Student: The target is a type 1 periplasmic binding fold superfamily protein from Mucilaginibacter: MKYFSLILLAAMVAFSSCKKLANSDVAPGNNDPNYDAHNRVFRVKASSTSTFKLVIVEYGDDGVTPYNTENADQTTPFDYGFTPVVGHKITVNIQSAGGVITASALYKGQYLDPIVTNTSGSGSTASFSYTVKD

The starting binder is a nanobody: QLQLVESGGGLVQAGGSMRLSCAASGTFFIDFMGWHRQAPGKQRELVARIDSGSTKYDDSVKGRFTISRDNTKNTVYLQMNSLKVEDTAVYYCAAVALEDTGPFLKAPPYWGQGTQVTVSS

Predicted structure:
């Protein structure tokens, strides 16, 4: 479930981020570095040798309240980009049921530090966090 | 489902020290934990947060407060030194935990019920 909808939360946040209405937050999936640099895109690419789930959360100024959330449950490569607010914290969490996770994060067309994966008896995980800079 | 229990609040004189604790129960992975506070008539504000790679403090508490985390107990601590009357507030523990709901992975926030800290002059 879900509920009360993230739409309601996003609508409340949209008053503080009317830039979302002027420009689409969602960027093309083709990973054009020139587009990403011009539009200040944060991008996550992920794949796994088995099914995987991910959640990307941009937190607002209090560091806990979600500003934007993207979920996915995938069997194919994932590529998602958006334009975050400077100063917000973004987290990326990925869980695969035993497959190898390949994941990367980019900002303005440039690769950030590598996402470190961990494998346990119950599956593979990856996590990453980034505080958005100019 | 995730429950946060704060302890350690109370009354203290200015210049004194106090340590708050917050224990998280029944979770798989906590992405990060932190402390917020709300003084009478004011909005709730971030005091400190800690994740696996970093800490963040509100400017008004830097150098006086220290956040730490015991991952084996899923417990976060706030050591508060050189307390000022302005630090009087209800202090809330906050956490973000990963939840596998079956079809989706979520990262919802959770809050404790709060503990009163009162600093007298």
């Amino acid at each position: 479930m879900k509920y009360f909808s993230l739409i309601l939360l996003a609508a409340m946040v949209a008053f503080s981020s009317c830039k979302k209405l002027a420009n689409s937050d969602v960027a093309p999936g083709n990973n054009d570095p020139n587009y990403d640099a011009h539009n200040r895109v944060f991008r996550v690419k992920a794949s796994s040798t088995s099914t995987f789930k991910l959640v990307i959360v941009e937190y607002g100024d209090d560091g806990v309240t979600p500003y934007n959330t993207e979920n996915a449950d995938q069997t194919t490569p994932f590529d998602y980009g958006f334009t975050p607010v400077v100063g917000h914290k973004i987290t990326v969490n990925i869980q695969s049921a035993g497959g190898v996770i390949t994941a990367s994060a980019l900002y303005k067309g440039q690769y950030l530090d590598p996402i470190v994966t961990n494998t346990s008896g119950s599956g593979s995980t990856a996590s990453f966090s980034y505080t958005v800079k100019d | 489902q995730l429950q946060l229990v704060e302890s350690g609040g109370g009354l203290v004189q200015a210049g004194g020290s106090m340590r708050l604790s917050c224990a998280a129960s029944g979770t798989f992975f906590i992405d990060f934990m932190g402390w917020h506070r709300q003084a009478p008539g004011k909005q709730r504000e971030l005091v400190a947060r800690i994740d696996s790679g970093s800490t963040k403090y509100d400017d008004s508490v830097k150098g006086r407060f220290t956040i730490s985390r015991d991952n084996t107990k899923n417990t976060v601590y706030l050591q508060m030194n050189s307390l000022k009357v302005e630090d009087t507030a209800v202090y809330y523990c906050a956490a973000v935990a990963l939840e596998d709901t079956g079809p989706f992975l979520k990262a919802p926030p959770y809050w404790g019920q709060g503990t009163q800290v009162t600093v007298s002059s």

Where does it sit?

Tutor: Across the target's strands, from K53 and V55 through Y59 and N93 to K89, and against a loop carrying G63 and V64. Numbering is sequential along each chain and follows no antibody scheme. All structures and outcomes here come from computation, with no experimental measurement.

Student: Binder A107, in CDR3, grazes target V55, V57 and Y59. What does A107P do?

Tutor: It is predicted to impair binding, so the start remains our reference, the best design so far. The mutant has no reliable pose, but proline may restrict the loop's backbone unfavorably.

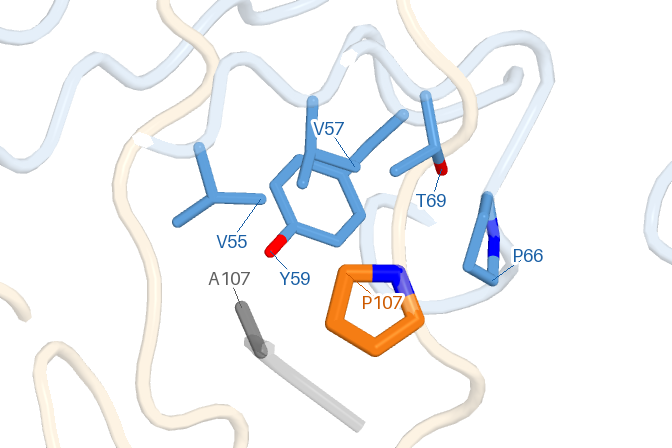
A107P on the reference pose near target V55, V57 and Y59, with the old side chain gray, the new one orange and target residues blue. Each close-up shows one of several predicted models, with close polar atoms joined by dashes; the description keeps to bonds found in a majority of the models.

Student: D100 in CDR3 forms a salt bridge with target K53. How about D100S?

Tutor: That comes out behind in the prediction. Its placement is uncertain, but serine has no charge to pair with the lysine, which probably explains the cost.

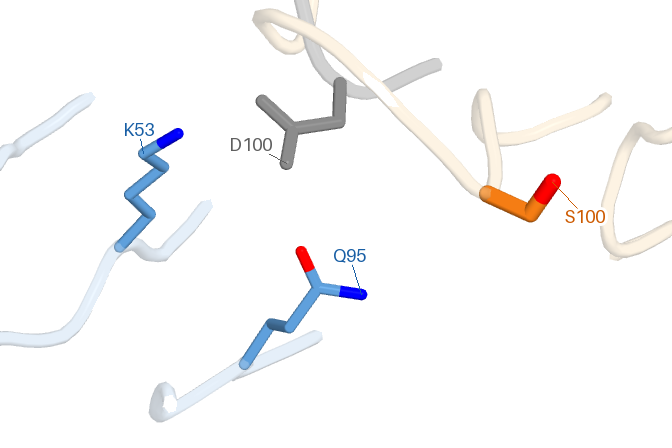
D100S on the reference pose, with target K53 and Q95.

Student: And F29T? That CDR1 phenylalanine only brushes target N93.

Tutor: It is predicted to be deleterious. No dependable pose emerges, and so faint a contact explains little. The ring might help shape CDR1.

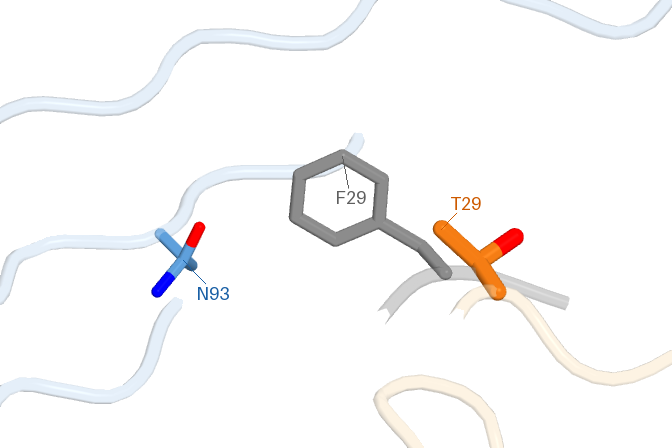
F29T overlaid on the reference beside target N93.

Student: The backbone of G102 in CDR3 hydrogen-bonds to target K53. What happens with G102D?

Tutor: The mutation is predicted to diminish binding, and its contacts are unclear. An acid near lysine looks attractive, but this loop may need glycine's small size or backbone freedom.

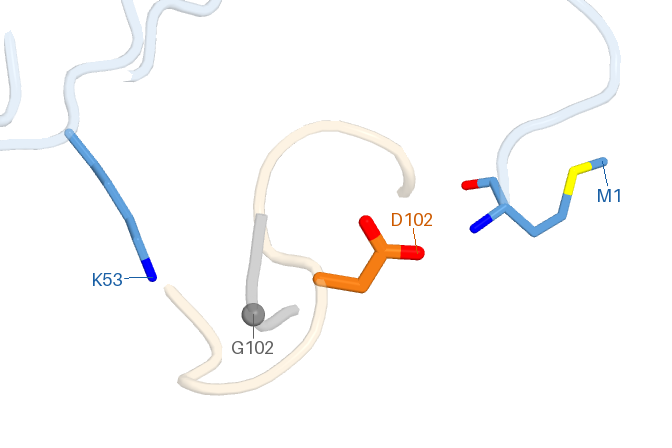
G102D on the reference pose, with target M1 and K53.

Student: K56 in CDR2 has no consistent target contact. What about K56D?

Tutor: It is predicted to improve binding greatly, and this mutant becomes the reference. D56 forms a salt bridge with target K89 and a hydrogen bond to T131. Binder R49 gains a hydrogen bond to the target's G63 backbone, while binder L105 leaves target N93. The charge reversal likely suits K89, which already has the binder's positive R49 nearby.

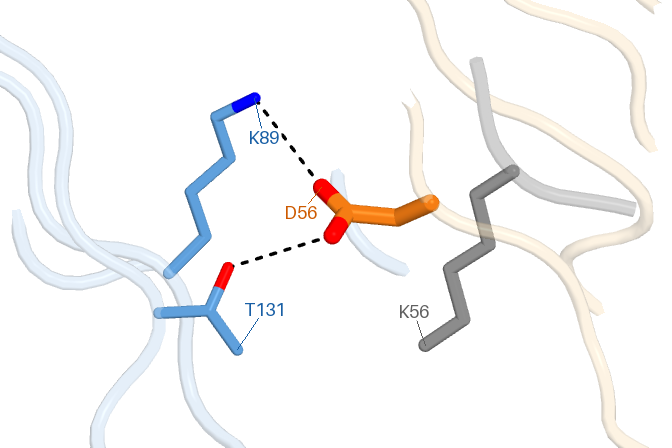
K56D with target K89 and T131.

Student: In CDR3, P103 lightly touches target K53 and D73, and A107 skims V57 and Y59. What do P103R and A107P do together?

Tutor: They come out far behind in the prediction. The pose shifts, with R103 grazing target S16, S17 and N71, and P107 making no lasting contact. Hydrogen bonds appear elsewhere, but binder D100 and G102 both lose target K53. CDR3 is probably rearranged, though the blame cannot be apportioned.

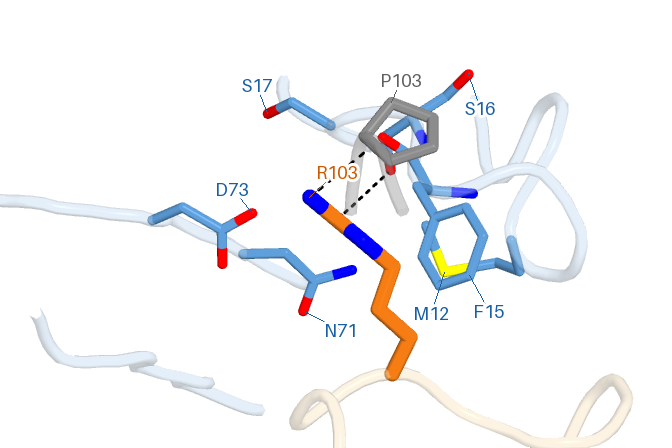
P103R near target S16, S17, N71 and D73, with the old binder laid onto the new pose.

Student: Binder L105 rests against target K53, L54, V55 and Q95, and its backbone hydrogen-bonds to N71. How does L105T fare?

Tutor: It is predicted to impair binding severely. There is no trustworthy pose, but shorter, more polar threonine probably cannot cover that patch as leucine does.

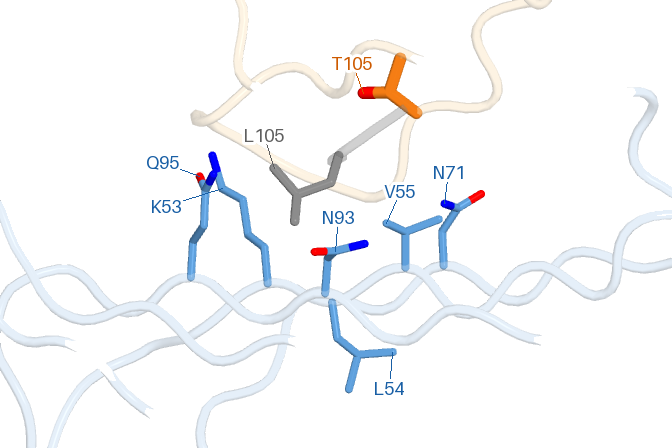
L105T on the reference pose among target K53, L54, V55, N71 and Q95.

Student: Back to binder G102 and its backbone bond to target K53: what about G102W?

Tutor: It is predicted to be strongly deleterious, with no settled placement. Both an acid and a large aromatic now rank below glycine, consistent with tight space or a demanding backbone shape.

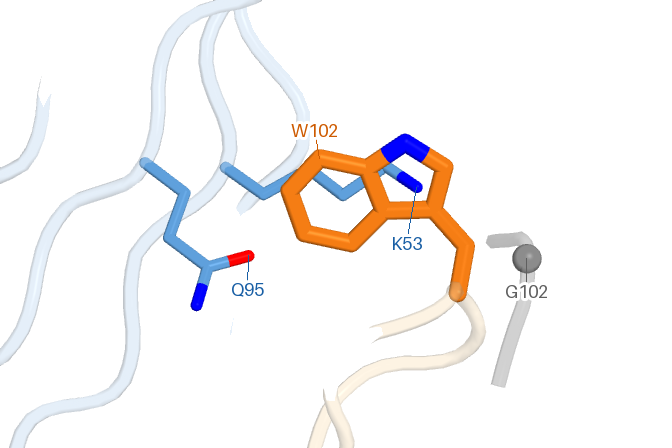
G102W overlaid on the reference near target K53 and Q95.

Student: D31 in CDR1 hydrogen-bonds to target T91 and N93. Suppose D31L is paired with G102S, at that same glycine by target K53?

Tutor: The pair is predicted to diminish binding sharply and cannot be placed with confidence. Leucine cannot make aspartate's side-chain hydrogen bonds, and serine may disturb CDR3. Either or both could be responsible.

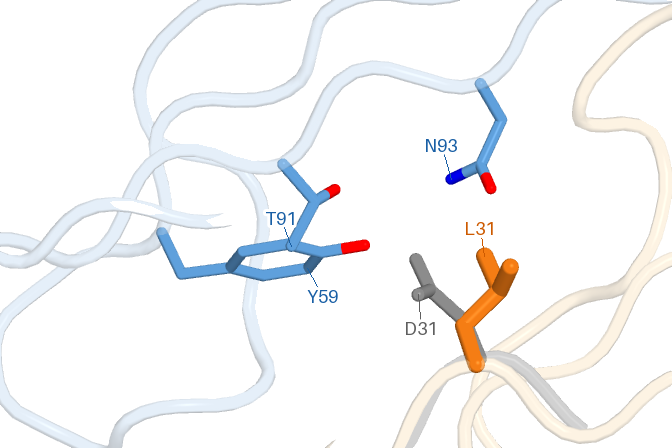
D31L on the reference pose, with target Y59, T91 and N93.

Student: What about D56A with L105F? Binder D56 engages target K89 and T131, and L105 covers the patch around target V55.

Tutor: This mutant falls far behind in the prediction, with its contacts unresolved. Alanine gives up the salt bridge, and phenylalanine may fit the leucine's place poorly, but their effects are not separated.

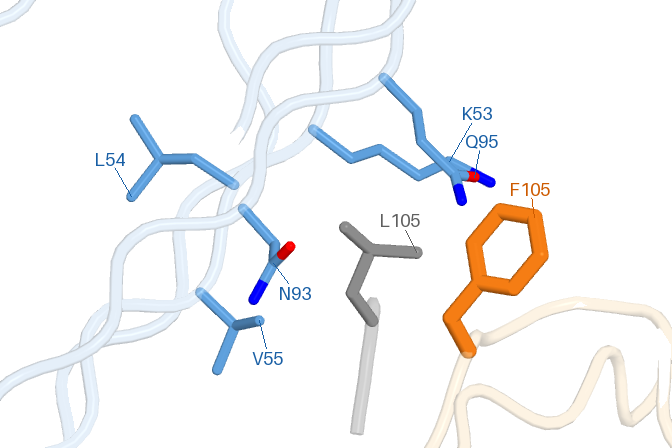
L105F on the reference pose near target K53, L54, V55 and Q95.

Student: With D56 in place, binder D100 still pairs with target K53. What does D100S do in this background?

Tutor: Here it is predicted to impair binding heavily, again without a reliable pose. The salt bridge to target K89 apparently cannot substitute for the one to K53.

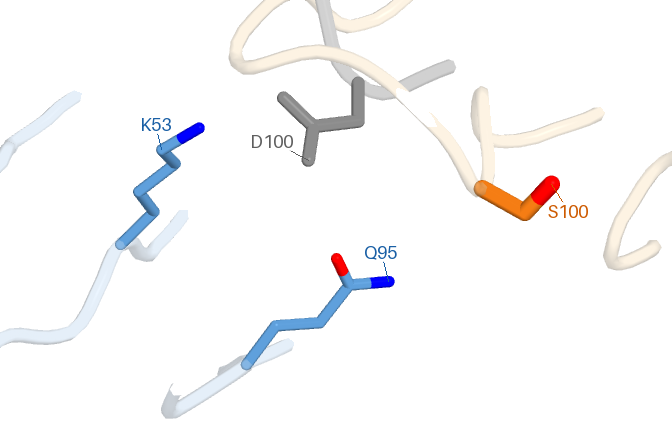
D100S overlaid on the reference beside target K53 and Q95.

Student: L98 in CDR3 lies against target N93. And L98Q?

Tutor: It is predicted to be highly deleterious. Glutamine could in principle hydrogen-bond to asparagine, but no credible pose supports that. Leucine's nonpolar packing seems to matter even beside a polar residue.

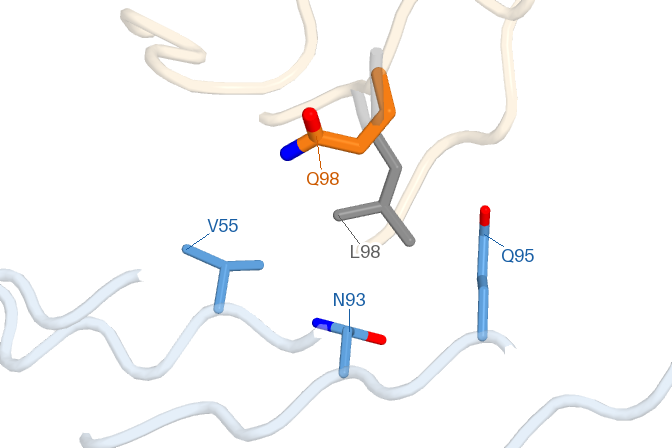
L98Q on the reference pose, with target V55, N93 and Q95.

Student: Binder F32 contacts target Y59, V64 and T91, while R49 bonds to the target's G63 backbone and leans on K89. What do F32Y and R49W give?

Tutor: Together they are predicted to diminish binding greatly, and the geometry is uncertain. Tryptophan may forfeit arginine's hydrogen bond, and either mutation could crowd the interface.

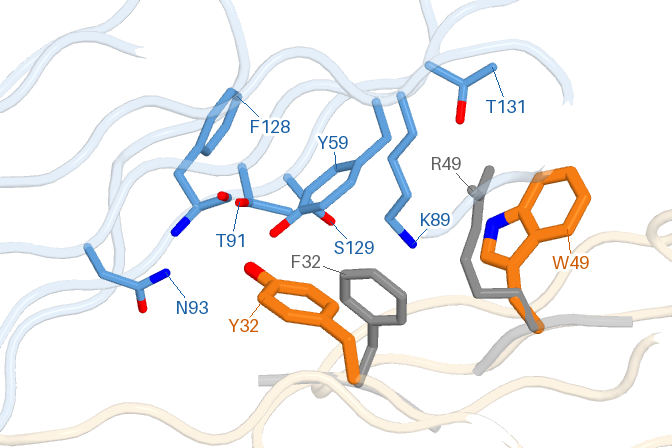
F32Y and R49W on the reference pose near target Y59, K89, T91 and S129.

Student: P108 in CDR3 makes no persistent contact with the target. How about P108K?

Tutor: It is predicted to be beneficial and joins K56D in the reference. K108 has no regular partner either. Elsewhere, binder F29 settles against target N93, and binder D31 and S52 gain hydrogen bonds to target Y59 and S127, respectively. Binder F32 loses target T91, and H36 loses target D62 and V64. The effect may be indirect, through loop shape, but the contacts do not settle it.

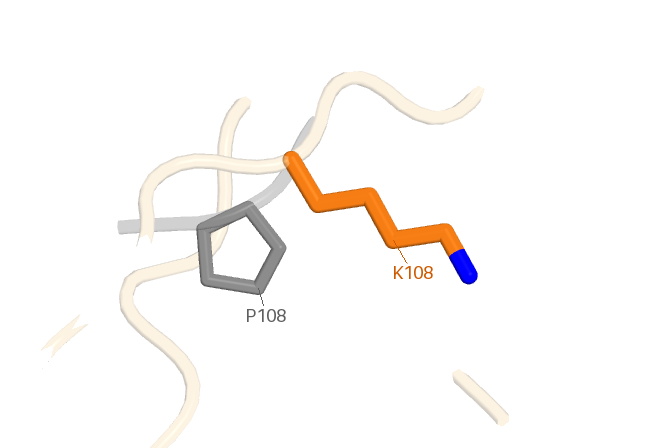
P108K, with no target residue close enough to be drawn.

Student: Binder F32 now touches target Y59, V64 and K89, and A94 in CDR3 just reaches V64. What about F32V with A94V?

Tutor: The pair is predicted to boost binding, and both enter the reference. V32 keeps only target Y59, while V94 packs against V64. Binder H36 regains its bond to the target's D62 backbone, although binder D51 loses its salt bridge to K89 and S52 its bond to S127. Shrinking one side chain while enlarging the other may fit the target loop better, but neither earns the credit alone.

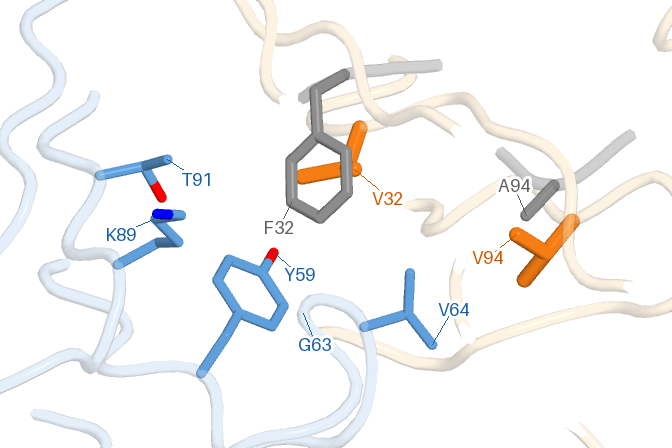
F32V and A94V with target Y59, G63, V64, K89 and T91.

Student: Binder D31 now hydrogen-bonds to target Y59, T91 and N93. What does D31L do by itself?

Tutor: It comes out behind in the prediction. The pose shifts, L31 merely rests on target N93, and binder L98 loses its contact there. This polar cluster probably needs a hydrogen-bond acceptor.

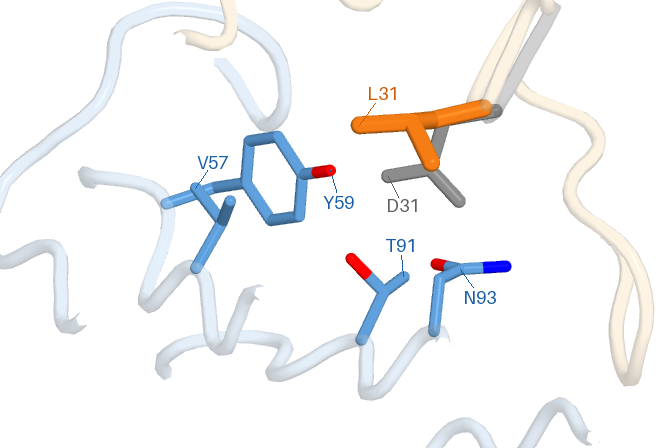
D31L with target V57, Y59, T91 and N93.

Student: F104 in CDR3 sits against target N71. And F104Q?

Tutor: It is predicted to be about neutral, so the reference keeps F104. Glutamine also packs against N71, suggesting that this contact does not require a ring.

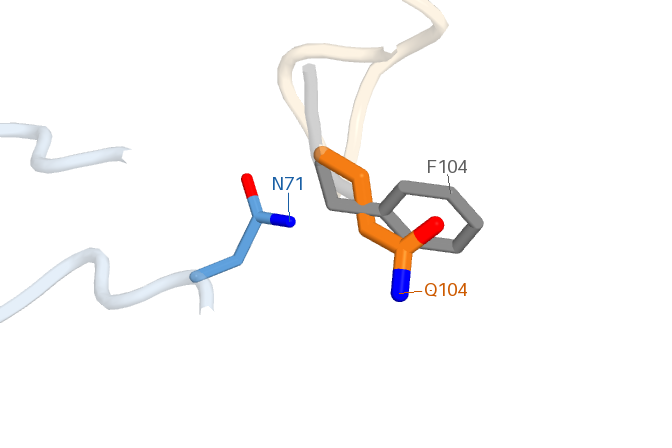
F104Q beside target N71.

Student: Which design ranks best overall?

Tutor: The one carrying F32V, K56D, A94V and P108K. It comes out far ahead of the start in the prediction, with a confidently modelled interface: QLQLVESGGGLVQAGGSMRLSCAASGTFFIDVMGWHRQAPGKQRELVARIDSGSTDYDDSVKGRFTISRDNTKNTVYLQMNSLKVEDTAVYYCVAVALEDTGPFLKAKPYWGQGTQVTVSS

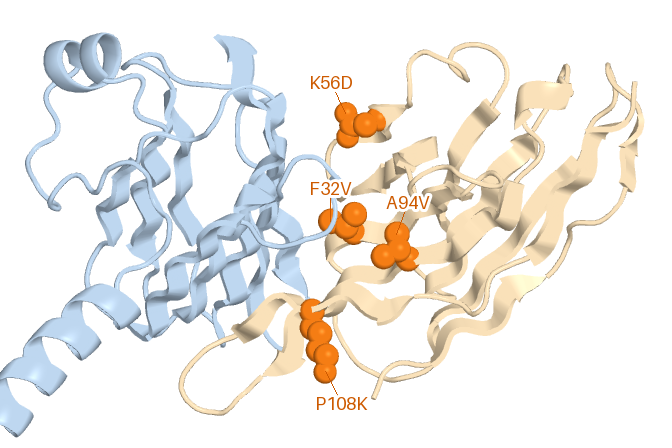
The whole final complex, with the target pale blue, the binder pale orange and side chains that differ from the start as orange spheres.

Student: So what does this target want from a binder?

Tutor: The predictions favor acids facing its lysines, with binder D56 at target K89 and D100 at K53. They also favor an acceptor, binder D31, among target Y59, T91 and N93. Nonpolar side chains supply the packing: binder L98 and L105 on target V55, V96 on Y59 and V64, and, as a pair, V32 on Y59 and V94 on V64. Binder H36 and R49 hydrogen-bond to the target loop's backbone. On the binder, lysine is preferred over proline at 108, and 104 accepts phenylalanine or glutamine.

The predictions argue against removing the binder's acids at those sites, putting the polar replacements tried at F29, L98 or L105, replacing G102, introducing proline at 107, or enlarging 32 and 49 together.